A lone tryptophan sits among the helical residues that form this site on the plasmid stabilization system protein ParE from Algoriphagus. The site also offers nonpolar side chains and a mixture of positive and negative charges.

Target sequence: MRIHFTEEAWNSLDKTTDFYLFELDIPAFIVDKIIRELLKKVQLLVENPYLGQKEPFLSHLGKNHRRIFYMNIKIIYRIEEDELYITDFFDSRQNPSKMKS

Starting antibody Fv: VH: DVQLQESGPSLVKPSQTLSLTCSVTGDPVNRVLWSWIRKFPGNRLEYMGYVGYLGSIDYNPSLKSRISITRDTSKNQYYLDLNSVTTEDTATYYCANNYGAYWGQGTLVTVSA VL: DIVLTQSPATLSVTPGNSVSLSCRASQSVDDDLHWYQQKSHESPRLLIKFGAIRMSGIPSRFSGSGSGTDFTLSINSVETEDFGMYFCQQEDNPPFTFGGGTKLEIK

In silico complex, binder last:
Amino acid sequence: MRIHFTEEAWNSLDKTTDFYLFELDIPAFIVDKIIRELLKKVQLLVENPYLGQKEPFLSHLGKNHRRIFYMNIKIIYRIEEDELYITDFFDSRQNPSKMKS
Amino acid sequence: DVQLQESGPSLVKPSQTLSLTCSVTGDPVNRVLWSWIRKFPGNRLEYMGYVGYLGSIDYNPSLKSRISITRDTSKNQYYLDLNSVTTEDTATYYCANNYGAYWGQGTLVTVSA
Amino acid sequence: DIVLTQSPATLSVTPGNSVSLSCRASQSVDDDLHWYQQKSHESPRLLIKFGAIRMSGIPSRFSGSGSGTDFTLSINSVETEDFGMYFCQQEDNPPFTFGGGTKLEIK
């Protein structure tokens, strides 16, 4: 199973890291470790891609979006034709209407 | 598909700076960890350091006074500079992405007078 | 620095037999331990990531096990293309480090 990251997922990760660096004042080396653990979590998801629960906020799109968590971050993904698509890295403290698909 | 290619000199004199370029295709250099690793004669591997997602840098402490890893996202390249080289820096140098899934072919650099 | 100790340094085996290669870490690396194969004049090839996850395209005769400090790479029914160097690498805590390697050679 291959992993694909949408451009929106990368942009959302940039926003989440900016939030941690500049609003929460977390040191950069800690934010870097959080990103490494997020990306590791995505790599491990390939072994059990249905581990995540369906994401109710995105259910209206009919694409069976799922979520897993790392800390306060939802990793939003979908499975399409036996491939894994990462669509968002969403901090749960943000307004859900900003969630990417 | 990700491809990595090292480029730079194959011969460097002692006390000079060794400068290498890794050219990456298929993935932006600002989205995962991008590493430099070297293999000495005798099959010993050394992790030299990486540049991370935020541009954060981590260097092997044994090299910290001499090493610089940088990137240029517009060219999709990242770089190794190793200052004040000696013959003990003779090695095959590899660029690789994190998780080790993709490696360059390696480039042998000889440090000799 | 986390030291990875690989044993044995050299392992001689007749093709068809099975072997186990050991990697021991000086402190826990959780499951952040990777196994590489390197043949002469080639770049390292990732076989197993995170202790036990076999990479796509790697034959099923390769398997990894362990966590924390003790890790094993197993090769069931060694084939002639399997001879070469095997390295473990930790990615838990910088500086990331490699083991000294195990040479797998024909008996």

All structures and binding outcomes here are computed, not measured. Numbering is sequential along each chain. Binder residues are marked VH or VL, and unmarked residues belong to the target. Each design modifies the working design, the best so far, which is initially the starting Fv.

## Design 1

If we swap VL phenylalanine 50 to tryptophan and VL isoleucine 53 to tyrosine, do we lose affinity? No, predicted affinity is about the same.

Both CDR-L2 positions keep their packing partners among Lys40, Leu44 and Glu47 and add Gln43, to which the tyrosine hydrogen-bonds. VL Lys49 and VH Tyr99 lose hydrogen bonds, however, so gains and losses may cancel. The working design stays.

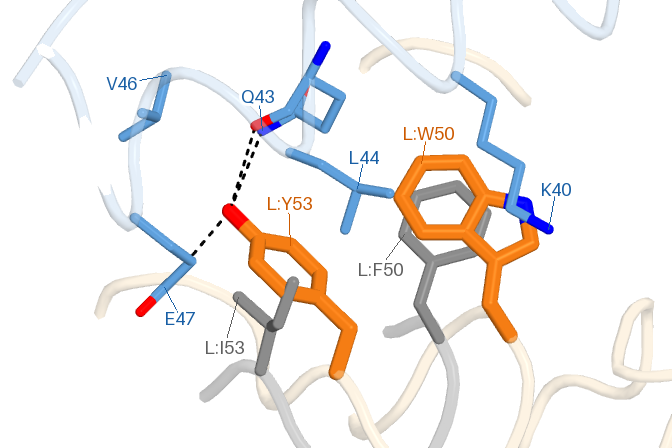
VL phenylalanine 50 to tryptophan and isoleucine 53 to tyrosine near Gln43 and Leu44, with old side chains gray, new ones orange and target residues blue. Dashes in these pictures mark polar contacts in a single prediction; the text goes by what most predictions agree on, which may be fewer bonds.

## Design 2

With VH tyrosine 53 to glycine and VL phenylalanine 96 to leucine, does the Fv bind more tightly? No; predicted binding is far weaker.

The tyrosine packs against Trp10, Leu13 and Ile35 and hydrogen-bonds to Asp14, while the phenylalanine only grazes Arg36. The variant cannot be placed reliably. Removing the tyrosine's whole side chain is a plausible cause, though neither swap is tested alone.

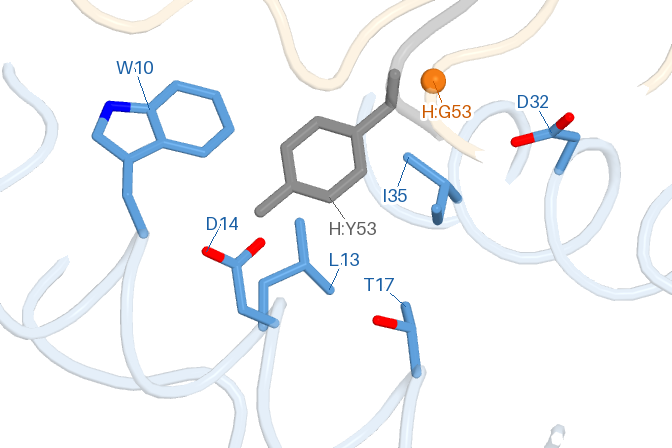
VH tyrosine 53 to glycine, beside Trp10, Leu13, Asp14 and Ile35.

## Design 3

Does swapping VL phenylalanine 50 to tyrosine and VL isoleucine 53 to arginine make the Fv bind less or more avidly? Less avidly, by prediction.

Both original side chains rest against Leu44. More polar replacements may suit that leucine poorly, but there is no dependable model of the complex to check.

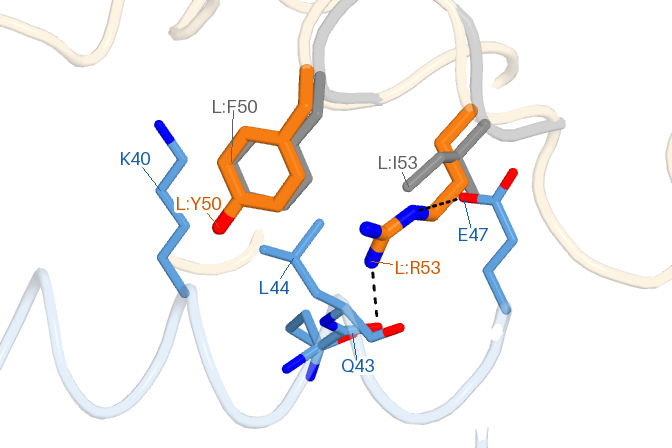
VL phenylalanine 50 to tyrosine and isoleucine 53 to arginine, near Lys40, Leu44 and Glu47.

## Design 4

Do we lose affinity with VH tyrosine 53 to methionine and VH tyrosine 99 to glutamine? No, computed affinity roughly holds.

Methionine preserves nonpolar contact with Leu13 and Ile35 but gives up Trp10 and Asp14. Glutamine loses the hydrogen bond to the Lys40 backbone and just brushes Leu39. Neither tyrosine appears indispensable, but without a gain the swaps are dropped.

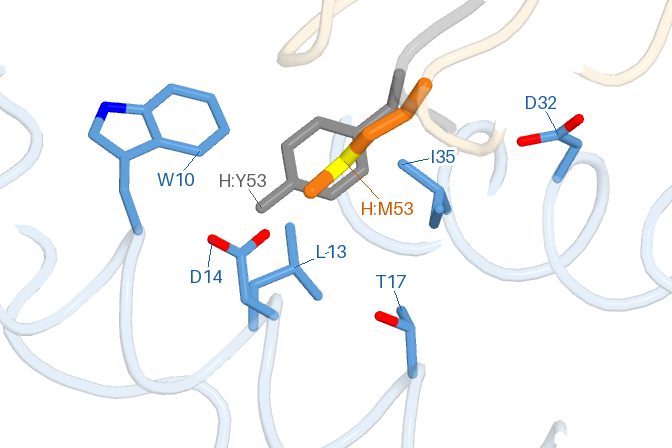
VH tyrosine 53 to methionine, beside Trp10, Leu13 and Ile35.

## Design 5

Is binding tighter with VH leucine 33 to isoleucine and VH serine 56 to arginine? No, it is predicted to weaken.

In the working design, the leucine lies against Arg36 and the serine hydrogen-bonds to target Asp32. The variant's placement is uncertain. Altered branching or arginine's much greater length could disturb these contacts.

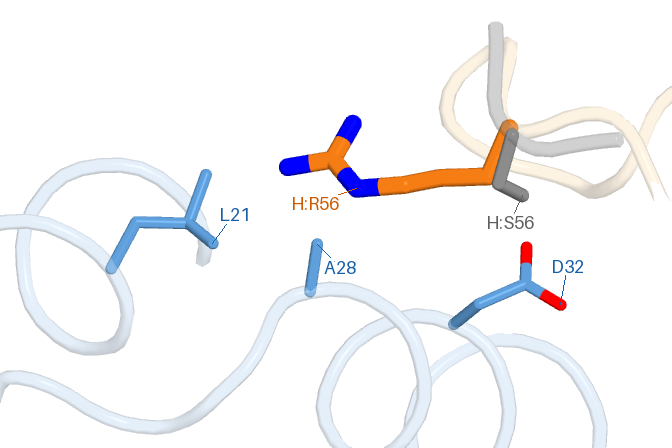
VH serine 56 to arginine near target Ala28 and Asp32, with the variant laid onto the earlier pose.

## Design 6

With VL aspartate 32 to tyrosine and VL aspartate 92 to glutamine, is the target bound less or more avidly? About equally avidly, in the model.

VL Asp32 forms a salt bridge with Lys40 but sits close to the like charge of Glu37. Tyrosine packs against both and hydrogen-bonds to Glu37, perhaps balancing lost attraction with relieved repulsion. VL position 92 makes only glancing contact before and after. Neither swap is kept.

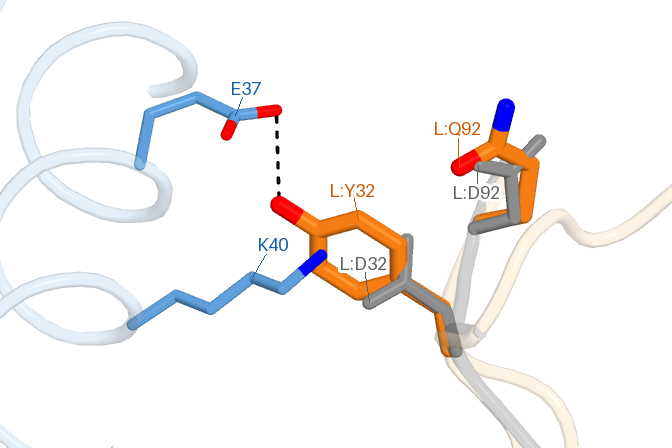
VL aspartate 32 to tyrosine and aspartate 92 to glutamine, with Glu37 and Lys40.

## Design 7

If we swap VH tyrosine 53 to aspartate and VL aspartate 92 to glutamate, do we lose affinity? Yes, predicted affinity falls.

No trustworthy pose emerges. The VH swap would put a charge beside nonpolar Leu13 and Ile35 and acidic Asp14, a likely mismatch. The VL swap lengthens a side chain that hardly reaches Arg36.

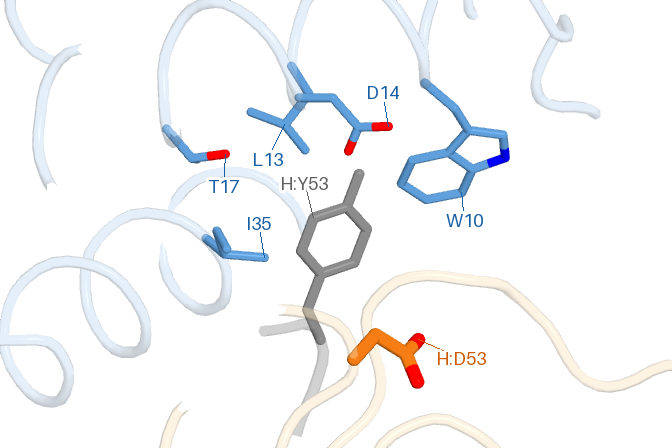
VH tyrosine 53 to aspartate, beside Leu13, Asp14 and Ile35.

## Design 8

Does the variant with VH tyrosine 53 to asparagine and VH tyrosine 99 to tryptophan bind more tightly? No, modelled binding is essentially unchanged.

Neutral asparagine retains only the Ile35 contact. Tryptophan trades a hydrogen bond to the Lys40 backbone for packing across Leu39, Lys40 and Gln43, and VH Tyr50 gains a hydrogen bond to target Asp32. These additions may offset the loss. The starting Fv remains the working design.

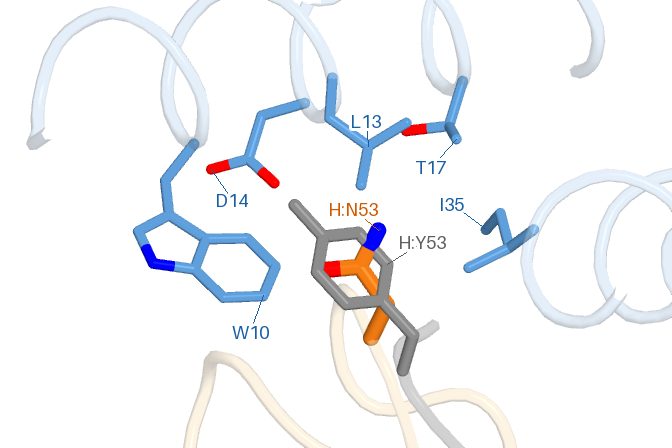
VH tyrosine 53 to asparagine, beside Trp10 and Ile35.

## Design 9

After VH aspartate 58 to isoleucine and VL aspartate 31 to threonine, does the Fv bind less or more avidly? More avidly, by prediction, so this becomes the working design.

Threonine replaces a salt bridge to Lys40 with a hydrogen bond, while VH position 58 has no lasting contact in either form. VL Asp32 and VL Asp92 now engage Lys33, VH Tyr50 takes over from VH Ser56 at target Asp32, and VH Tyr99 loses its hydrogen bond. The benefit may lie in this rearrangement, and neither swap can be credited alone.

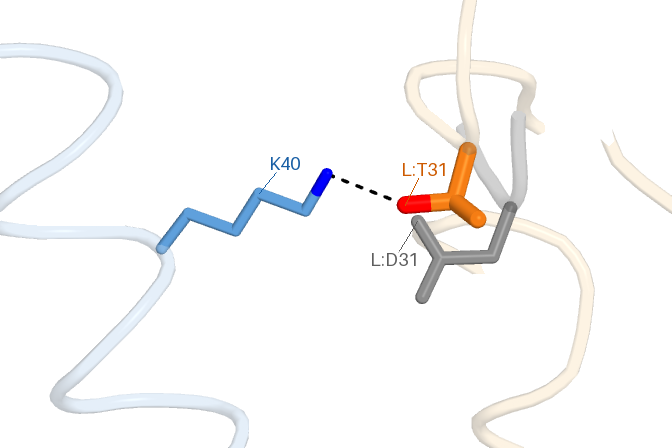
VL aspartate 31 to threonine, beside Lys40.

## Design 10

Do VH valine 32 to methionine and VL phenylalanine 50 to histidine cost affinity? Yes, computed affinity drops.

Methionine reaches Phe5, Trp10 and Leu39, where valine makes no stable contact. Histidine keeps Lys40 but loses Gln43. Its smaller, more polar ring may pack less well, or methionine may crowd its surroundings. Added contacts alone do not ensure improvement.

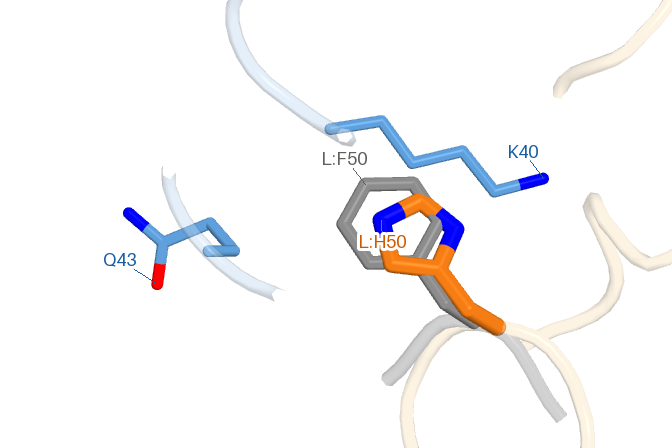
VL phenylalanine 50 to histidine, beside Lys40 and Gln43.

## Design 11

Do VH valine 32 to isoleucine and VH tyrosine 99 to lysine tighten binding? No; weaker binding is predicted.

Neither new side chain holds a contact, and the tyrosine's packing against Gln43 disappears. Lysine also brings positive charge toward a stretch bearing Arg36 and Lys40, which may be unfavorable.

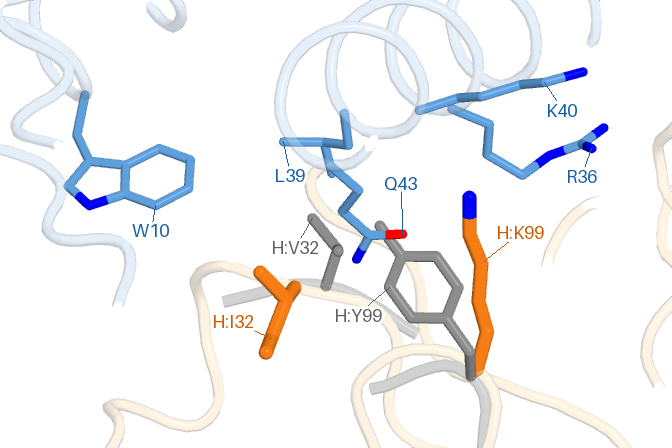
VH valine 32 to isoleucine and tyrosine 99 to lysine, with Trp10, Arg36, Lys40 and Gln43.

## Design 12

With VL threonine 31 to lysine and VL aspartate 32 to lysine, is binding less or more avid? Less avid, in the model.

The threonine's hydrogen bond to Lys40 goes, as do the aspartate's salt bridges to Lys33 and Lys40. VL Lys32 pairs with Glu37 but lies near Lys40, so repulsion and lost bonds probably outweigh the new bridge.

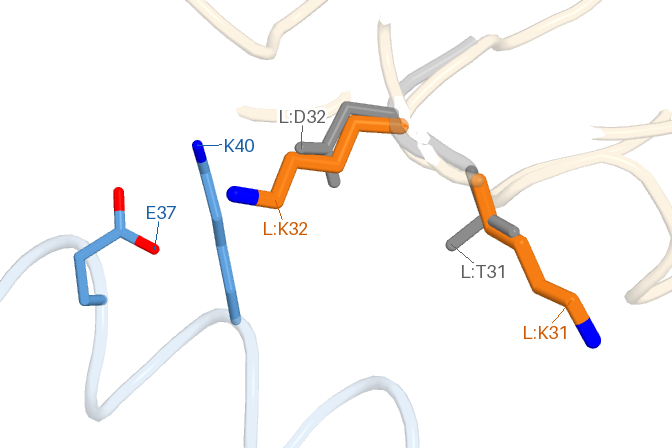
VL threonine 31 and aspartate 32 to lysines near Glu37 and Lys40, with the old binder laid onto the new pose.

## Design 13

If we swap VL threonine 31 to serine and VL glutamate 91 to aspartate, do we lose affinity? Yes, predicted affinity falls sharply.

The threonine hydrogen-bonds to Lys40, and the glutamate's backbone to Arg36. Each swap removes just one carbon and could in principle preserve its bond. The variant has no reliable pose, and the contacts do not explain so large a loss.

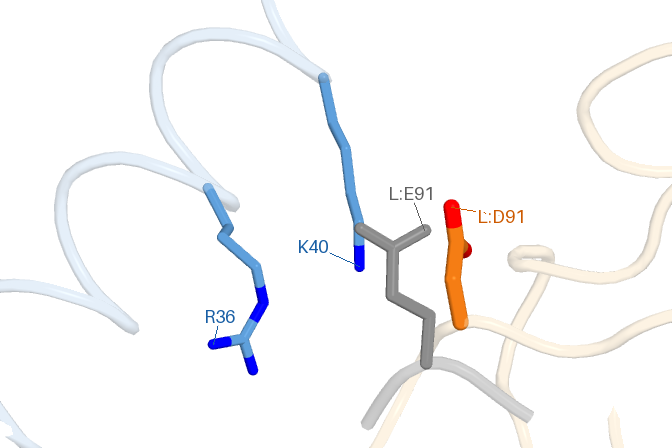
VL glutamate 91 to aspartate, with Arg36 and Lys40.

## Design 14

Does the Fv bind more tightly with VH tyrosine 99 to threonine and VL aspartate 92 to asparagine? No, predicted binding is much the same.

Threonine gives up packing against Gln43. Asparagine loses the salt bridge to Lys33 but keeps the hydrogen bond made through its own backbone. The lost side-chain contacts seem dispensable here, and the working design stands.

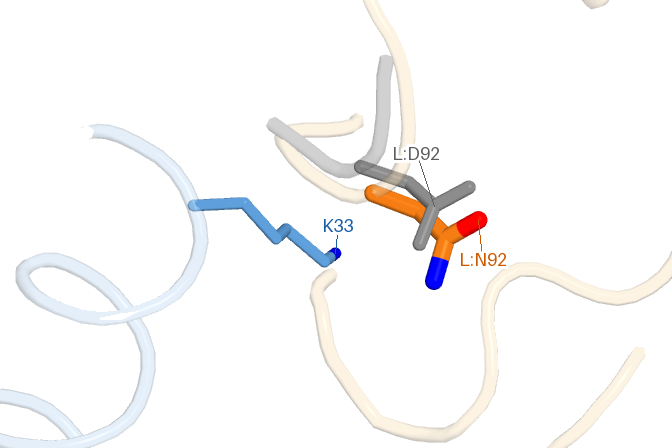
VL aspartate 92 to asparagine, beside Lys33.

## Design 15

Is the target held less or more avidly after VH arginine 31 to glutamine and VL aspartate 32 to leucine? Far less avidly, by computation.

The arginine pairs with Glu7 and leans on Trp10, while the aspartate pairs with Lys33 and Lys40. No convincing complex is modelled. Removing salt bridges from both chains at once may be the cause, especially as leucine's side chain cannot substitute hydrogen bonds.

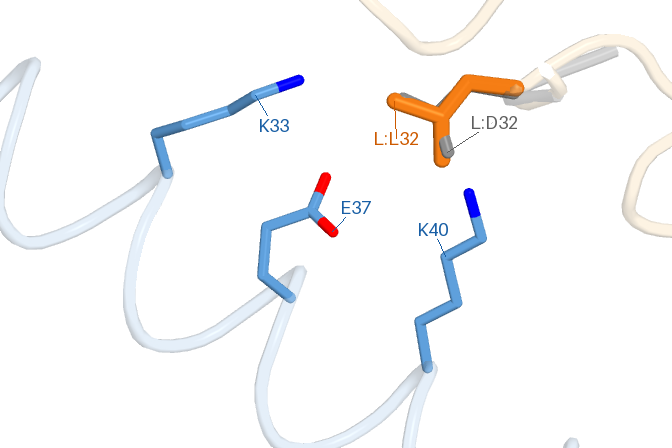
VL aspartate 32 to leucine near Lys33, Glu37 and Lys40, with the variant laid onto the earlier pose.

## Design 16

Do we lose affinity with VH glycine 52 to asparagine and VH leucine 54 to methionine? No, we gain predicted affinity, and both swaps join the working design.

Glycine scarcely meets target Asp32, whereas asparagine packs against it and adds a hydrogen bond. Flexible methionine keeps Thr17 and Val31, leaves Ile35, and reaches Leu21 and target Asp32. Together they appear to fit CDR-H2 more closely to this partly polar surface.

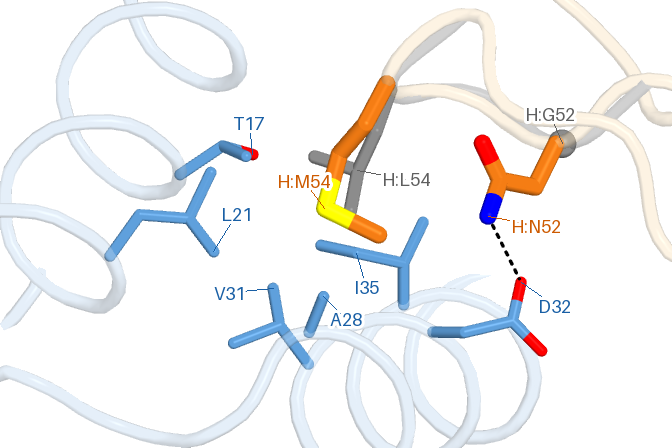
VH glycine 52 to asparagine and leucine 54 to methionine, near target Thr17, Leu21, Val31 and Asp32.

## Design 17

Is binding tighter after VH tyrosine 50 to tryptophan and VL aspartate 32 to glutamine? No; modelled binding is weaker.

Target Asp32 loses its hydrogen bonds from both VH Tyr50 and VH Asn52, and VH Leu33 leaves Arg36. Glutamine still engages Lys40, by a hydrogen bond rather than a salt bridge. Disruption by the bulky tryptophan is plausible, though either swap could contribute.

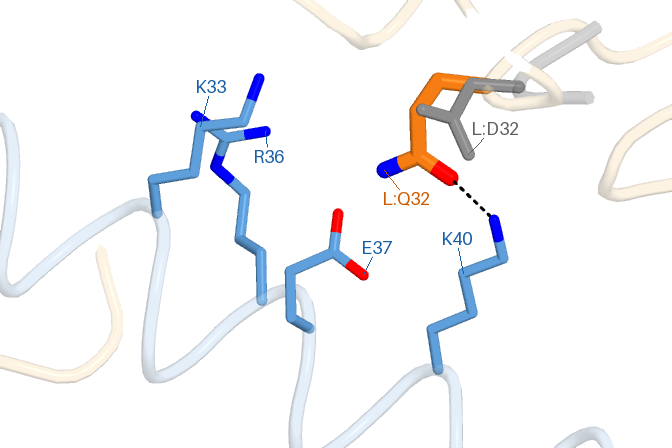
VL aspartate 32 to glutamine, beside Glu37 and Lys40.

## Design 18

With VH asparagine 98 to glutamine and VL aspartate 32 to asparagine, does the Fv bind less or more avidly? More avidly, by prediction, and both swaps are kept.

VL Asn32 gives up the salt bridge but hydrogen-bonds to both Glu37 and Lys40 and packs against the lysine. An amide can donate to the acid and accept from the base, which probably suits this spot better than a negative charge. VL Ile53 loses contact with Leu44. VH position 98 has no persistent contact either way, but could contribute indirectly.

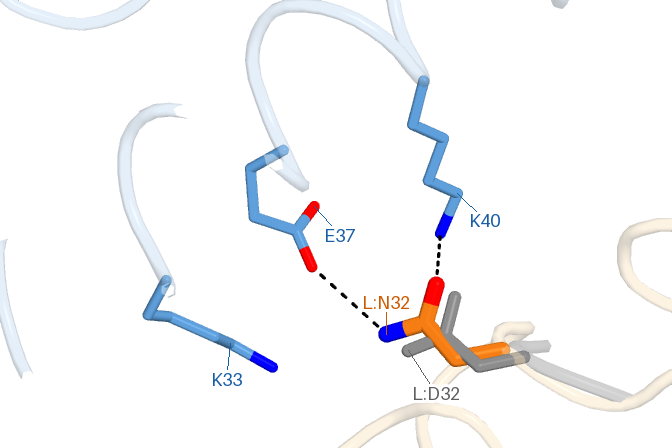
VL aspartate 32 to asparagine, beside Glu37 and Lys40.

## What the predictions favor

Design 18 is the overall best, with predicted binding far stronger than at the start. It carries VH Asn52, Met54, Ile58 and Gln98, together with VL Thr31 and Asn32.

Final sequence: VH: DVQLQESGPSLVKPSQTLSLTCSVTGDPVNRVLWSWIRKFPGNRLEYMGYVNYMGSIIYNPSLKSRISITRDTSKNQYYLDLNSVTTEDTATYYCANQYGAYWGQGTLVTVSA VL: DIVLTQSPATLSVTPGNSVSLSCRASQSVDTNLHWYQQKSHESPRLLIKFGAIRMSGIPSRFSGSGSGTDFTLSINSVETEDFGMYFCQQEDNPPFTFGGGTKLEIK

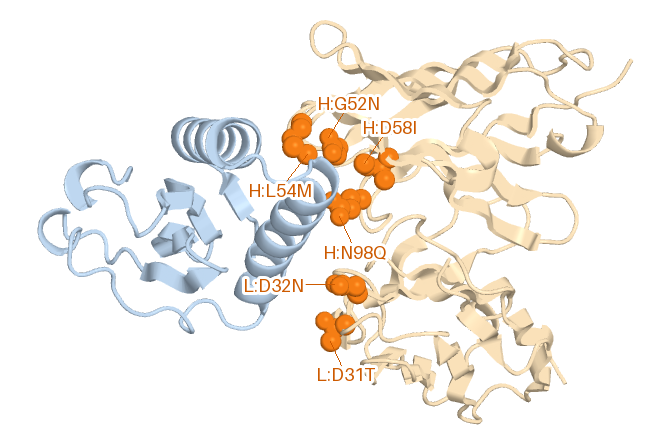
The final complex, with the target pale blue, the binder pale orange and side chains that differ from the start as orange spheres.

Because the swaps come in pairs, preferences at single positions are inferences. On VH, the predictions favor hydrogen-bond donors at positions 50 and 52 for target Asp32, a flexible nonpolar side chain at 54 for Leu21 and Val31, and arginine at 31 for Glu7 and Trp10. VH position 53 suits an uncharged side chain that reaches Ile35, while VH position 99 tolerates several neutral residues.

On VL, they favor small, neutral hydrogen-bonding side chains at 31 and 32, facing Lys40 and Glu37. They also favor keeping VL Glu91 and a largely nonpolar ring at VL position 50, against Lys40 and Gln43.

The choices to avoid, judging by the designs predicted to bind less well, include glycine or aspartate at VH 53, tryptophan at VH 50, arginine at VH 56, lysines facing Lys40, and removing salt bridges from both chains at once.